Side-chain replacements in a nanobody modelled against a Chloroflexota monooxygenase

The starting design is a nanobody that sits against a largely helical stretch of a Chloroflexota monooxygenase and the loop that follows it, making contact mainly through CDR2 and CDR3. All structures and changes in binding described here are computed by a model, and none is measured.

The target sequence is: MSDMLLQLNFKYNVTSAEYEGAVSPLADQFAAVPGLRWKIWMINETESEAGGIYLFEDEASLKALLESELAAGVMAHPALSDFSVKTFAVMDALTVVTRGPVG

The starting nanobody is: QVQLVESGGGLVQAGGSLRLSCAASGRTSSINAMGWFRQAPGKERDIVAAIIFVFDDTYYADSVKGRFTISRDNAKNTVYLQMNSLKPEDTAVYYCNARRVNLRANRSLDSWGQGTQVTVSS

Co-folded model of the target and the binder:
Amino acid sequence: MSDMLLQLNFKYNVTSAEYEGAVSPLADQFAAVPGLRWKIWMINETESEAGGIYLFEDEASLKALLESELAAGVMAHPALSDFSVKTFAVMDALTVVTRGPVG
Amino acid sequence: QVQLVESGGGLVQAGGSLRLSCAASGRTSSINAMGWFRQAPGKERDIVAAIIFVFDDTYYADSVKGRFTISRDNAKNTVYLQMNSLKPEDTAVYYCNARRVNLRANRSLDSWGQGTQVTVSS
């Protein structure tokens, strides 16, 4: 079993303050996602782009999030667009050398 | 497949009200959100209001906040748009939309009604 990364980004067509206010209540729901070890929440206010880097304990947990109602609700929201969904295995040996927060 | 049947458009004087309805049938359990868009001549189709089903949350365009209300009747798989305090700039063809998404496949699919004309005279 190897850790998996999800890189999930999108554009938002509201103000950055409105975006932060809308997603802040979701943090507890994401914290409860099965198999999620951590999520780094990301925003680029200049480009009106946001998203996250997610570390999952295995591929099955990552796929389960992508198929979840939580993910569907995010993707269906009319204020969000241009979704980028990419998955990666962790290159363990290299990540350890640079002290990446895996394991 | 999802089929959408709209009703409720018409001609109304400024300050008046209309109520649009959209009944969904077919594979309705896969719908993630429903809403209303509008298109005036020579313009793009713009979002008016939406309900995101899993969150039971509503979204409104700034131009309609406080005047329009979207609601849902779960028993009939129907959404409504109550349009109050109508203005001539609300004149457009209004389209019902149902959106189904699959984030794993990075795909979304929109189903559209045929559109209903709303004309607001001064």
């Amino acid at each position: 079993m190897s850790d998996m990364l999800l890189q999930l980004n999108f554009k938002y067509n509201v103000t950055s303050a409105e975006y932060e206010g809308a997603v802040s209540p979701l943090a507890d729901q994401f914290a409860a996602v099965p198999g999620l070890r951590w999520k780094i929440w990301m925003i680029n206010e200049t480009e009106s782009e946001a998203g996250g880097i997610y570390l999952f304990e295995d591929e099955a947990s990552l796929k389960a999030l992508l198929e979840s109602e939580l993910a569907a609700g995010v993707m269906a929201h009319p204020a969000l667009s241009d979704f980028s969904v990419k998955t990666f295995a962790v290159m363990d040996a290299l990540t350890v050398v640079t002290r990446g927060p895996v394991g | 497949q999802v089929q959408l049947v709209e009703s409720g458009g018409g001609l109304v004087q400024a300050g008046g009200s209309l109520r649009l309805s959209c009944a969904a049938s077919g594979r309705t359990s896969s719908i993630n959100a429903m809403g209303w868009f509008r298109q005036a001549p020579g313009k793009e189709r713009d979002i008016v209001a939406a309900i995101i089903f899993v969150f039971d949350d509503t979204y409104y365009a700034d131009s309609v906040k406080g005047r329009f209300t979207i609601s849902r009747d779960n028993a009939k798989n129907t959404v409504y748009l109550q349009m109050n305090s109508l203005k001539p700039e609300d004149t457009a063809v209004y389209y019902c939309n149902a959106r189904r998404v699959n984030l794993r496949a990075n795909r979304s699919l929109d189903s559209w009604g045929q559109g209903t004309q709303v004309t607001v005279s001064s």

Numbering runs sequentially along each chain, without an antibody scheme. The nanobody's I47, A50, I52 and Y59 gather around target P78, while its F55 lies against target L26, L70 and G73. From CDR3, V101 and L103 meet hydrophobic surface around target M75, and R104 forms a salt bridge with target E67. Each mutant is compared with the baseline, the best design up to that point, and every replacement is in the nanobody.

The first mutant, Y59E, replaces a CDR2 tyrosine resting against target H77 and P78. After this replacement, predicted affinity is far lower, and the starting design remains the baseline. The model cannot place the mutant reliably, probably because a charged carboxylate is a poor substitute for a ring against these residues.

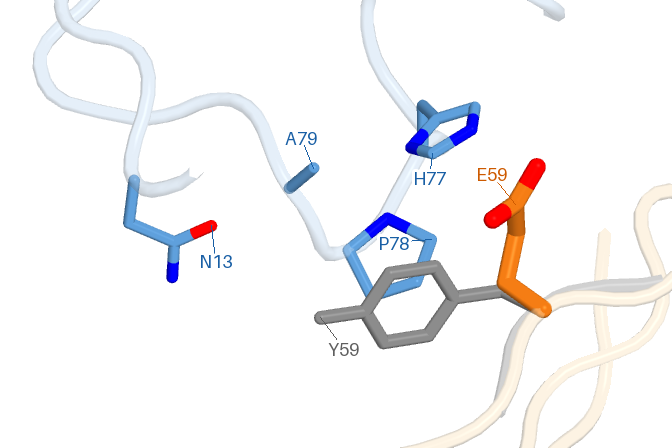
Y59E laid onto the earlier pose near target N13, H77, P78 and A79, with the old side chain gray, the new one orange and target residues blue. Here and below, any dashes link polar atoms that lie close in one sampled model; a bond that most other predictions lack is treated as absent in the text.

The next mutant combines Y59F, at the same site, with N106F in CDR3, where the asparagine touches target F83 and V85 and hydrogen-bonds to the F83 backbone. Introduced into the baseline, the pair produces a gain in predicted binding and is carried forward. F59 meets target V14 and H77, F106 meets target L66, M75 and V85, and several contacts shift elsewhere. Both rings plausibly suit their largely nonpolar surroundings, but neither can be credited alone.

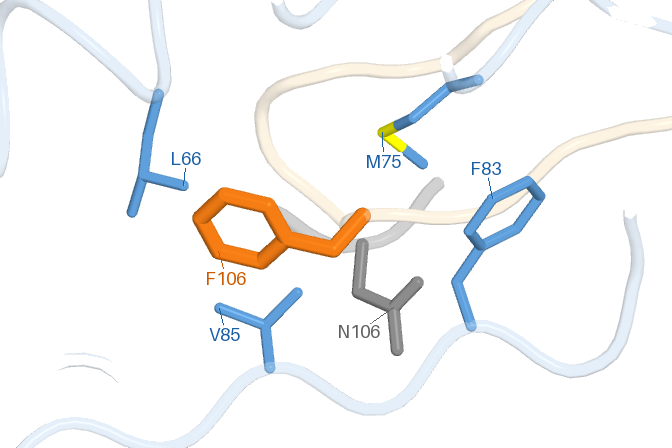
N106F beside target L66, M75, F83 and V85.

A33S alters a CDR1 alanine that now touches target A76 and P78. Modelled binding goes up, and this mutant becomes the baseline. S33 stays against target A76 and hydrogen-bonds to its backbone, suggesting that a small hydroxyl can satisfy a polar group here without crowding.

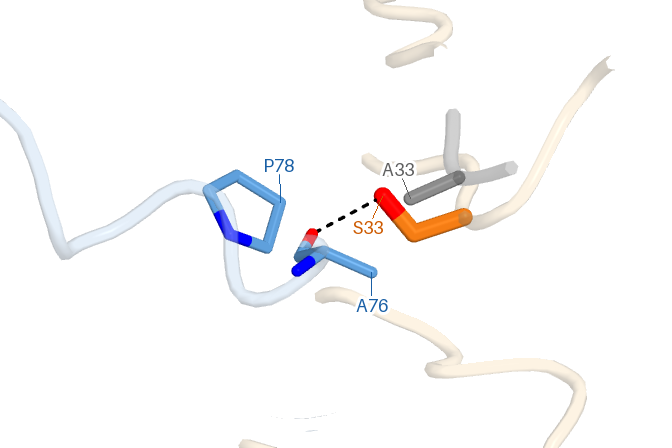
A33S beside target A76 and P78.

R107K exchanges a CDR3 arginine that only grazes target M75. The predicted outcome for engagement of the target is essentially no change, and arginine stays. Lysine keeps both the positive charge and the marginal contact.

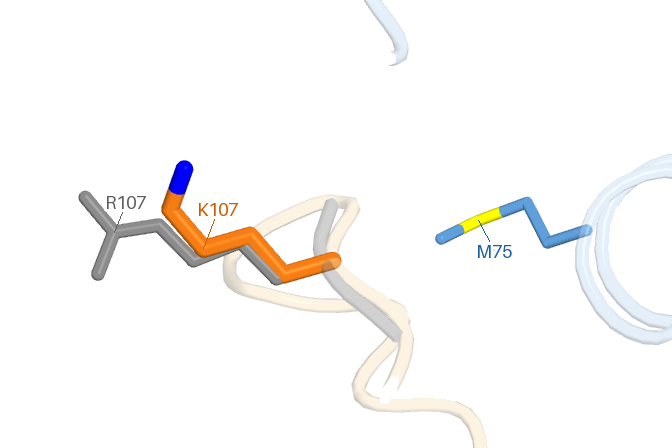
R107K near target M75.

S33F replaces the serine bonded to the backbone of target A76. After this replacement, the binder shows a large loss in computed affinity, so the baseline stands. No dependable complex emerges; the ring cannot make the hydrogen bond and is probably too large for the space.

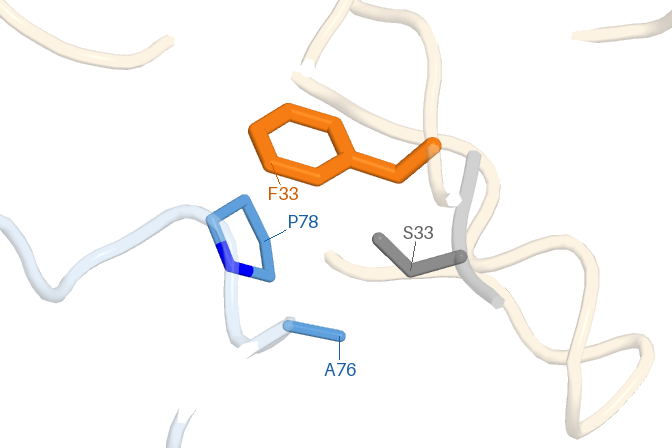
S33F beside target A76 and P78.

A105T changes a CDR3 alanine with no consistent contact with the target. The mutant is predicted to bind about as strongly as the baseline and is not retained. Threonine likewise finds no lasting partner, which probably explains the indifference.

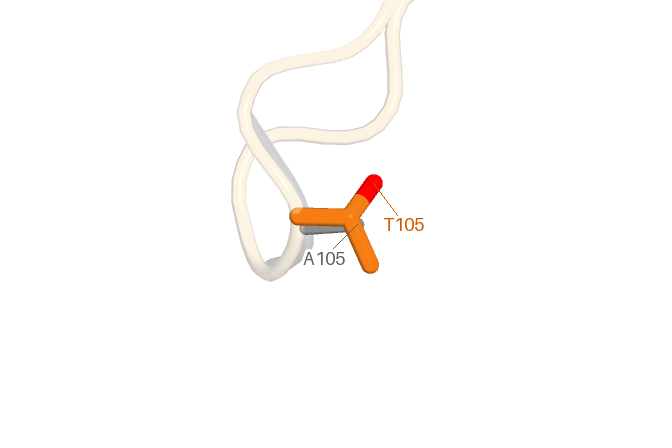
A105T, with no target residue close enough to draw.

S33P again replaces the serine that bonds to target A76. Predicted affinity is far lower, and serine is kept. The model settles on no convincing arrangement. Proline removes the hydroxyl and the backbone amide hydrogen, and its ring may distort or crowd the site.

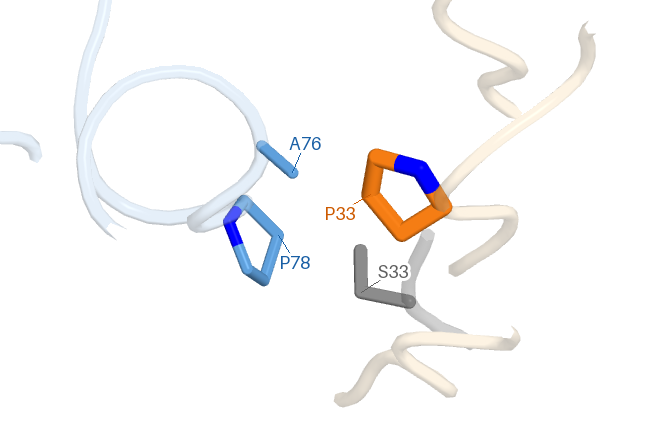
S33P beside target A76 and P78.

S33I puts a branched hydrocarbon in place of the same serine against target A76. Introduced into the baseline, it produces a large loss in modelled binding and is discarded. The pose is again uncertain. Since alanine is accommodated without a hydroxyl, bulk seems a likelier cause than the missing bond alone.

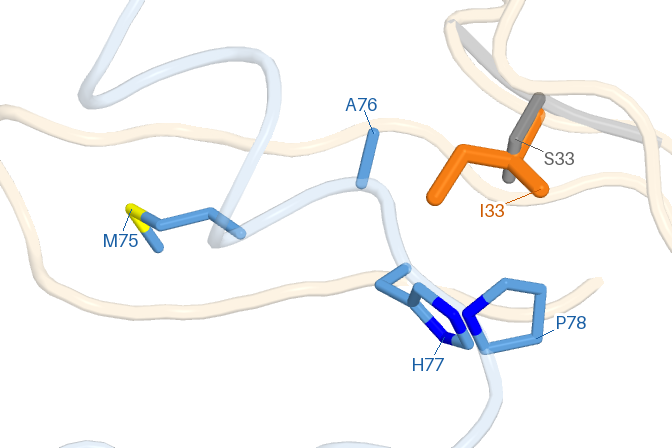
S33I laid onto the earlier pose near target M75, A76, H77 and P78.

R99M and R107Y are made together in CDR3. R99 hydrogen-bonds to the backbone of target M75, H77 and L80 and touches target A76 and P78, whereas R107 merely brushes target M75. Predicted binding goes down sharply, and neither replacement is kept. M99 retains contact with target P78 alone, and Y107 remains peripheral. The lost hydrogen bonds are a plausible cause, although the two replacements cannot be separated.

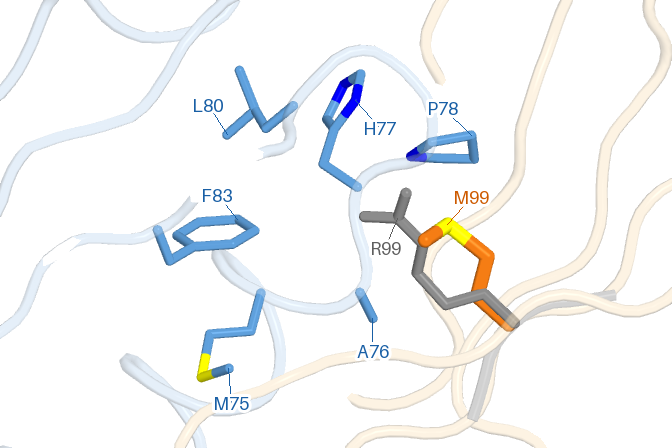
R99M beside target M75, A76, H77, P78, L80 and F83.

F55Y adds a hydroxyl to the CDR2 ring lying against target L26, L70 and G73. The computed outcome for engagement is a loss, so phenylalanine stays. Y55 touches target L70 and hydrogen-bonds to its backbone, but leaves target L26 and G73. The bond apparently does not repay the lost nonpolar packing.

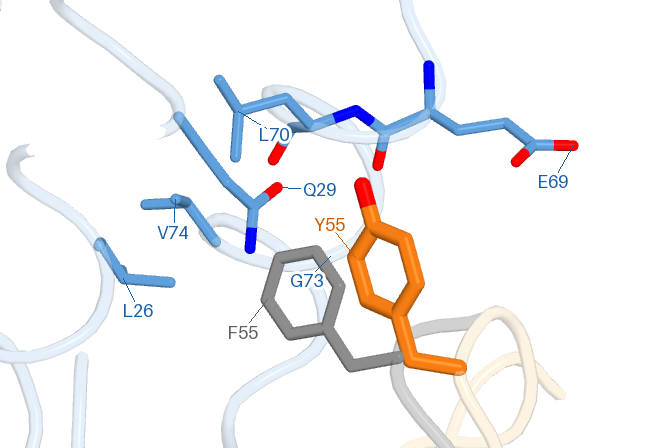
F55Y among target L26, Q29, E69, L70, G73 and V74.

S33T and R99Y together replace the serine bonded to target A76 and the arginine bonded to target M75, H77 and L80. The binder shows a large loss in predicted affinity, and the baseline is unchanged. With no trustworthy pose, the cause is unresolved: threonine's extra methyl may crowd the site, and tyrosine is unlikely to reproduce arginine's bonds.

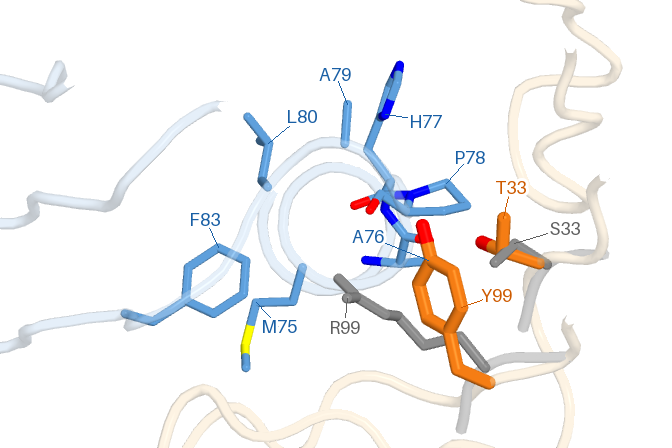
R99Y and S33T laid onto the earlier pose near target M75 through L80 and F83.

I52Y replaces a CDR2 isoleucine that contacts target G73 and H77. This mutant is expected to bind far less strongly than the baseline and is set aside. Y52 touches target A76 and H77 and hydrogen-bonds to the latter, but the nanobody's V54 loses target E69, and its F55 loses target L26 and L70. The larger ring probably displaces the neighbouring part of CDR2.

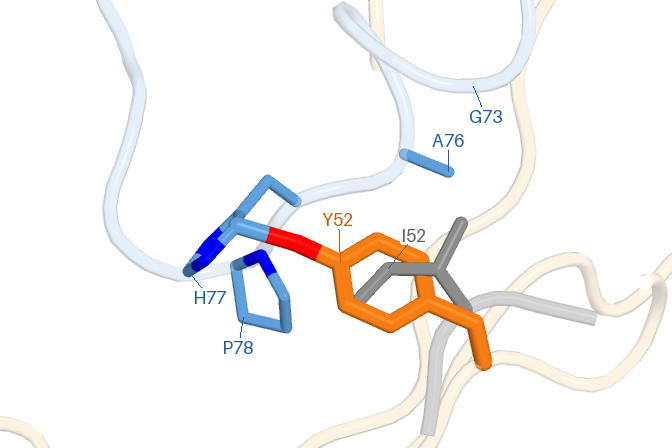
I52Y beside target G73, A76, H77 and P78.

F106W enlarges a ring that, in the current baseline, touches target L8, L66, M75, F83 and V85. Modelled affinity is about the same afterwards, and phenylalanine is retained. Tryptophan keeps these contacts and adds target A71, so the patch appears to have spare room without rewarding the extra bulk.

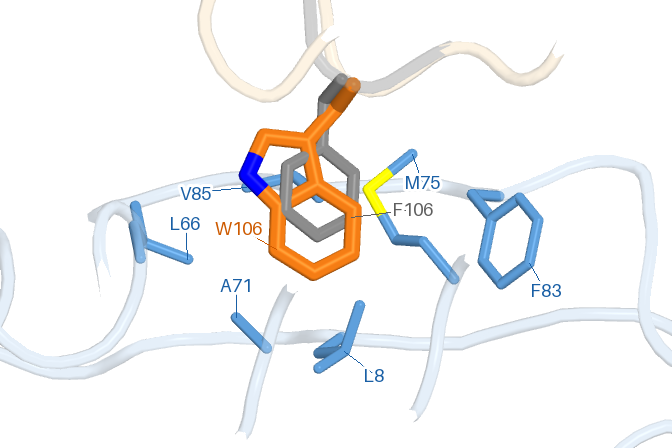
F106W among target L8, L66, A71, M75, F83 and V85.

F106Y adds a hydroxyl to the same ring on that hydrophobic patch. It produces no appreciable net change in predicted binding and is not adopted. Y106 keeps only target L66 and V85, and the nanobody's F55 loses target L26. The thinner contacts do not explain the unchanged result, though the site evidently tolerates different aromatics.

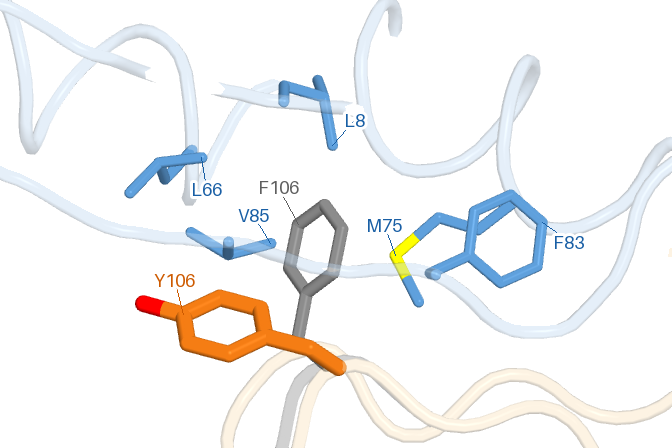
F106Y among target L8, L66, M75, F83 and V85.

R99V replaces only the arginine that bonds to the backbone of target M75, H77 and L80. Computed binding goes down, and arginine stays. Valine still touches target A76 and P78 but makes no hydrogen bonds, which suggests that those bonds matter beyond simple packing.

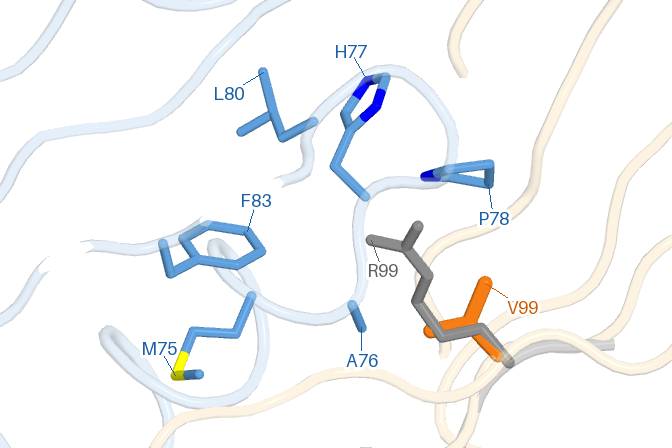
R99V beside target M75, A76, H77, P78, L80 and F83.

N102D changes a CDR3 asparagine in faint contact with target M75. The predicted outcome for engagement is little or no change, leaving the baseline in place. Aspartate has no persistent target contact, so its charge presumably matters little here.

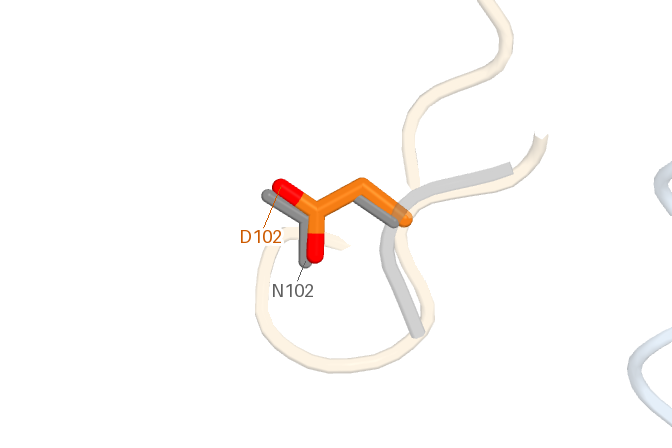
N102D, with no target residue close enough to draw.

D57T replaces a CDR2 aspartate that makes no regular contact with the target. The binder shows a gain in predicted affinity, and the mutant becomes the baseline. T57 also stays clear of the target, but the nanobody's I52 gains target A76 and its F59 gains target E18. The effect seems indirect, perhaps through loop shape or removal of negative charge facing an acidic target.

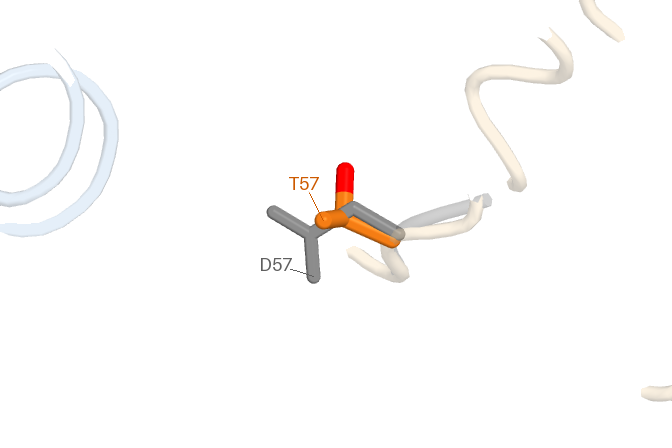
D57T, with no target residue close enough to draw.

V101I lengthens a CDR3 valine that lies against target M75 and A76. The mutant is modelled to bind about as strongly as the baseline, and valine is kept. Isoleucine touches the same residues while the nanobody's L103 loses target A71, so the added carbon seems to buy nothing.

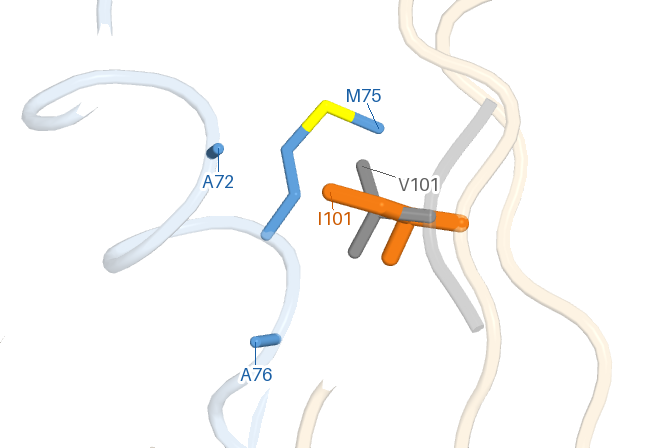
V101I beside target A72, M75 and A76.

I52M and R107Y together replace the isoleucine against target G73, A76 and H77 and the arginine at the edge of target M75. Predicted affinity is far lower, and both are rejected. M52 loses target G73, the nanobody's F55 loses target L26, L70 and G73, and Y107 stays marginal. The resemblance to I52Y suggests disturbed CDR2 packing, but R107Y, present in both sharply weakened pairs that include it and never tested alone, may contribute.

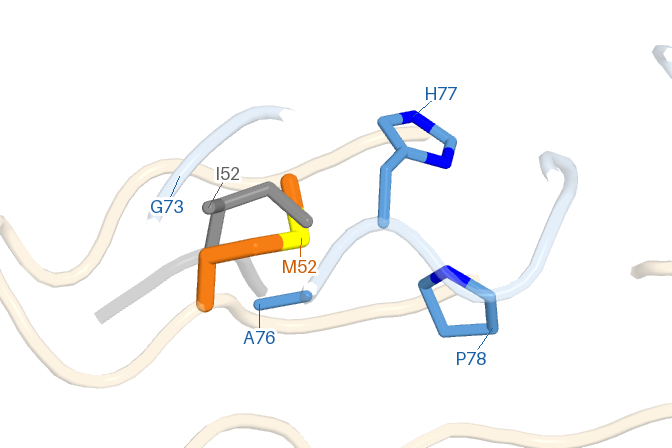
I52M beside target G73, A76, H77 and P78.

The best design overall carries A33S, D57T, Y59F and N106F, and is predicted to bind far better than the start, with a confidently modelled interface.

Its sequence is: QVQLVESGGGLVQAGGSLRLSCAASGRTSSINSMGWFRQAPGKERDIVAAIIFVFDTTFYADSVKGRFTISRDNAKNTVYLQMNSLKPEDTAVYYCNARRVNLRAFRSLDSWGQGTQVTVSS

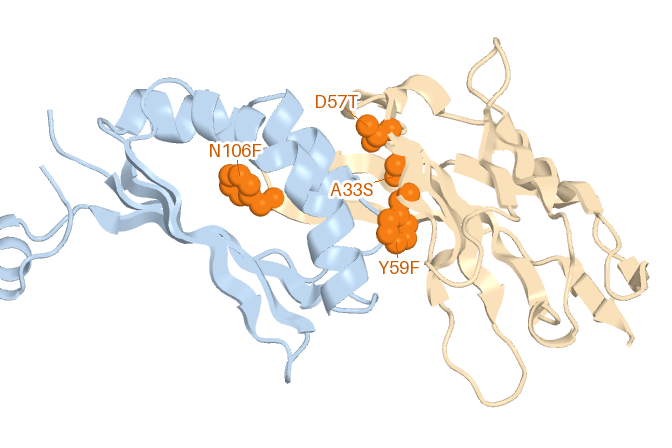
The final complex, with the target pale blue, the nanobody pale orange and side chains that differ from the start as orange spheres.

For this target, the predictions favor hydrophobic packing combined with hydrogen bonds to the backbone where the helix gives way to a loop. In the nanobody, those bonds come from a small serine at 33, facing target A76, and an arginine at 99, reaching target M75, H77 and L80. Isoleucine at 52 and phenylalanine at 55 cover the surface around target G73, while F37, I47 and A50 of the nanobody surround target P78. Aromatics suit nanobody position 59, beside target V14 and H77, and position 106, against target L66 and V85. Valine or isoleucine serves at 101, and threonine is preferred to aspartate at 57.

The predictions disfavor bulk or proline at 33, loss of the arginine at 99, tyrosine at 52 or 55, and glutamate at 59. Conservative changes at the peripheral positions 102, 105 and 107 make little difference, and an added hydrogen bond appears useful only when the surrounding packing survives.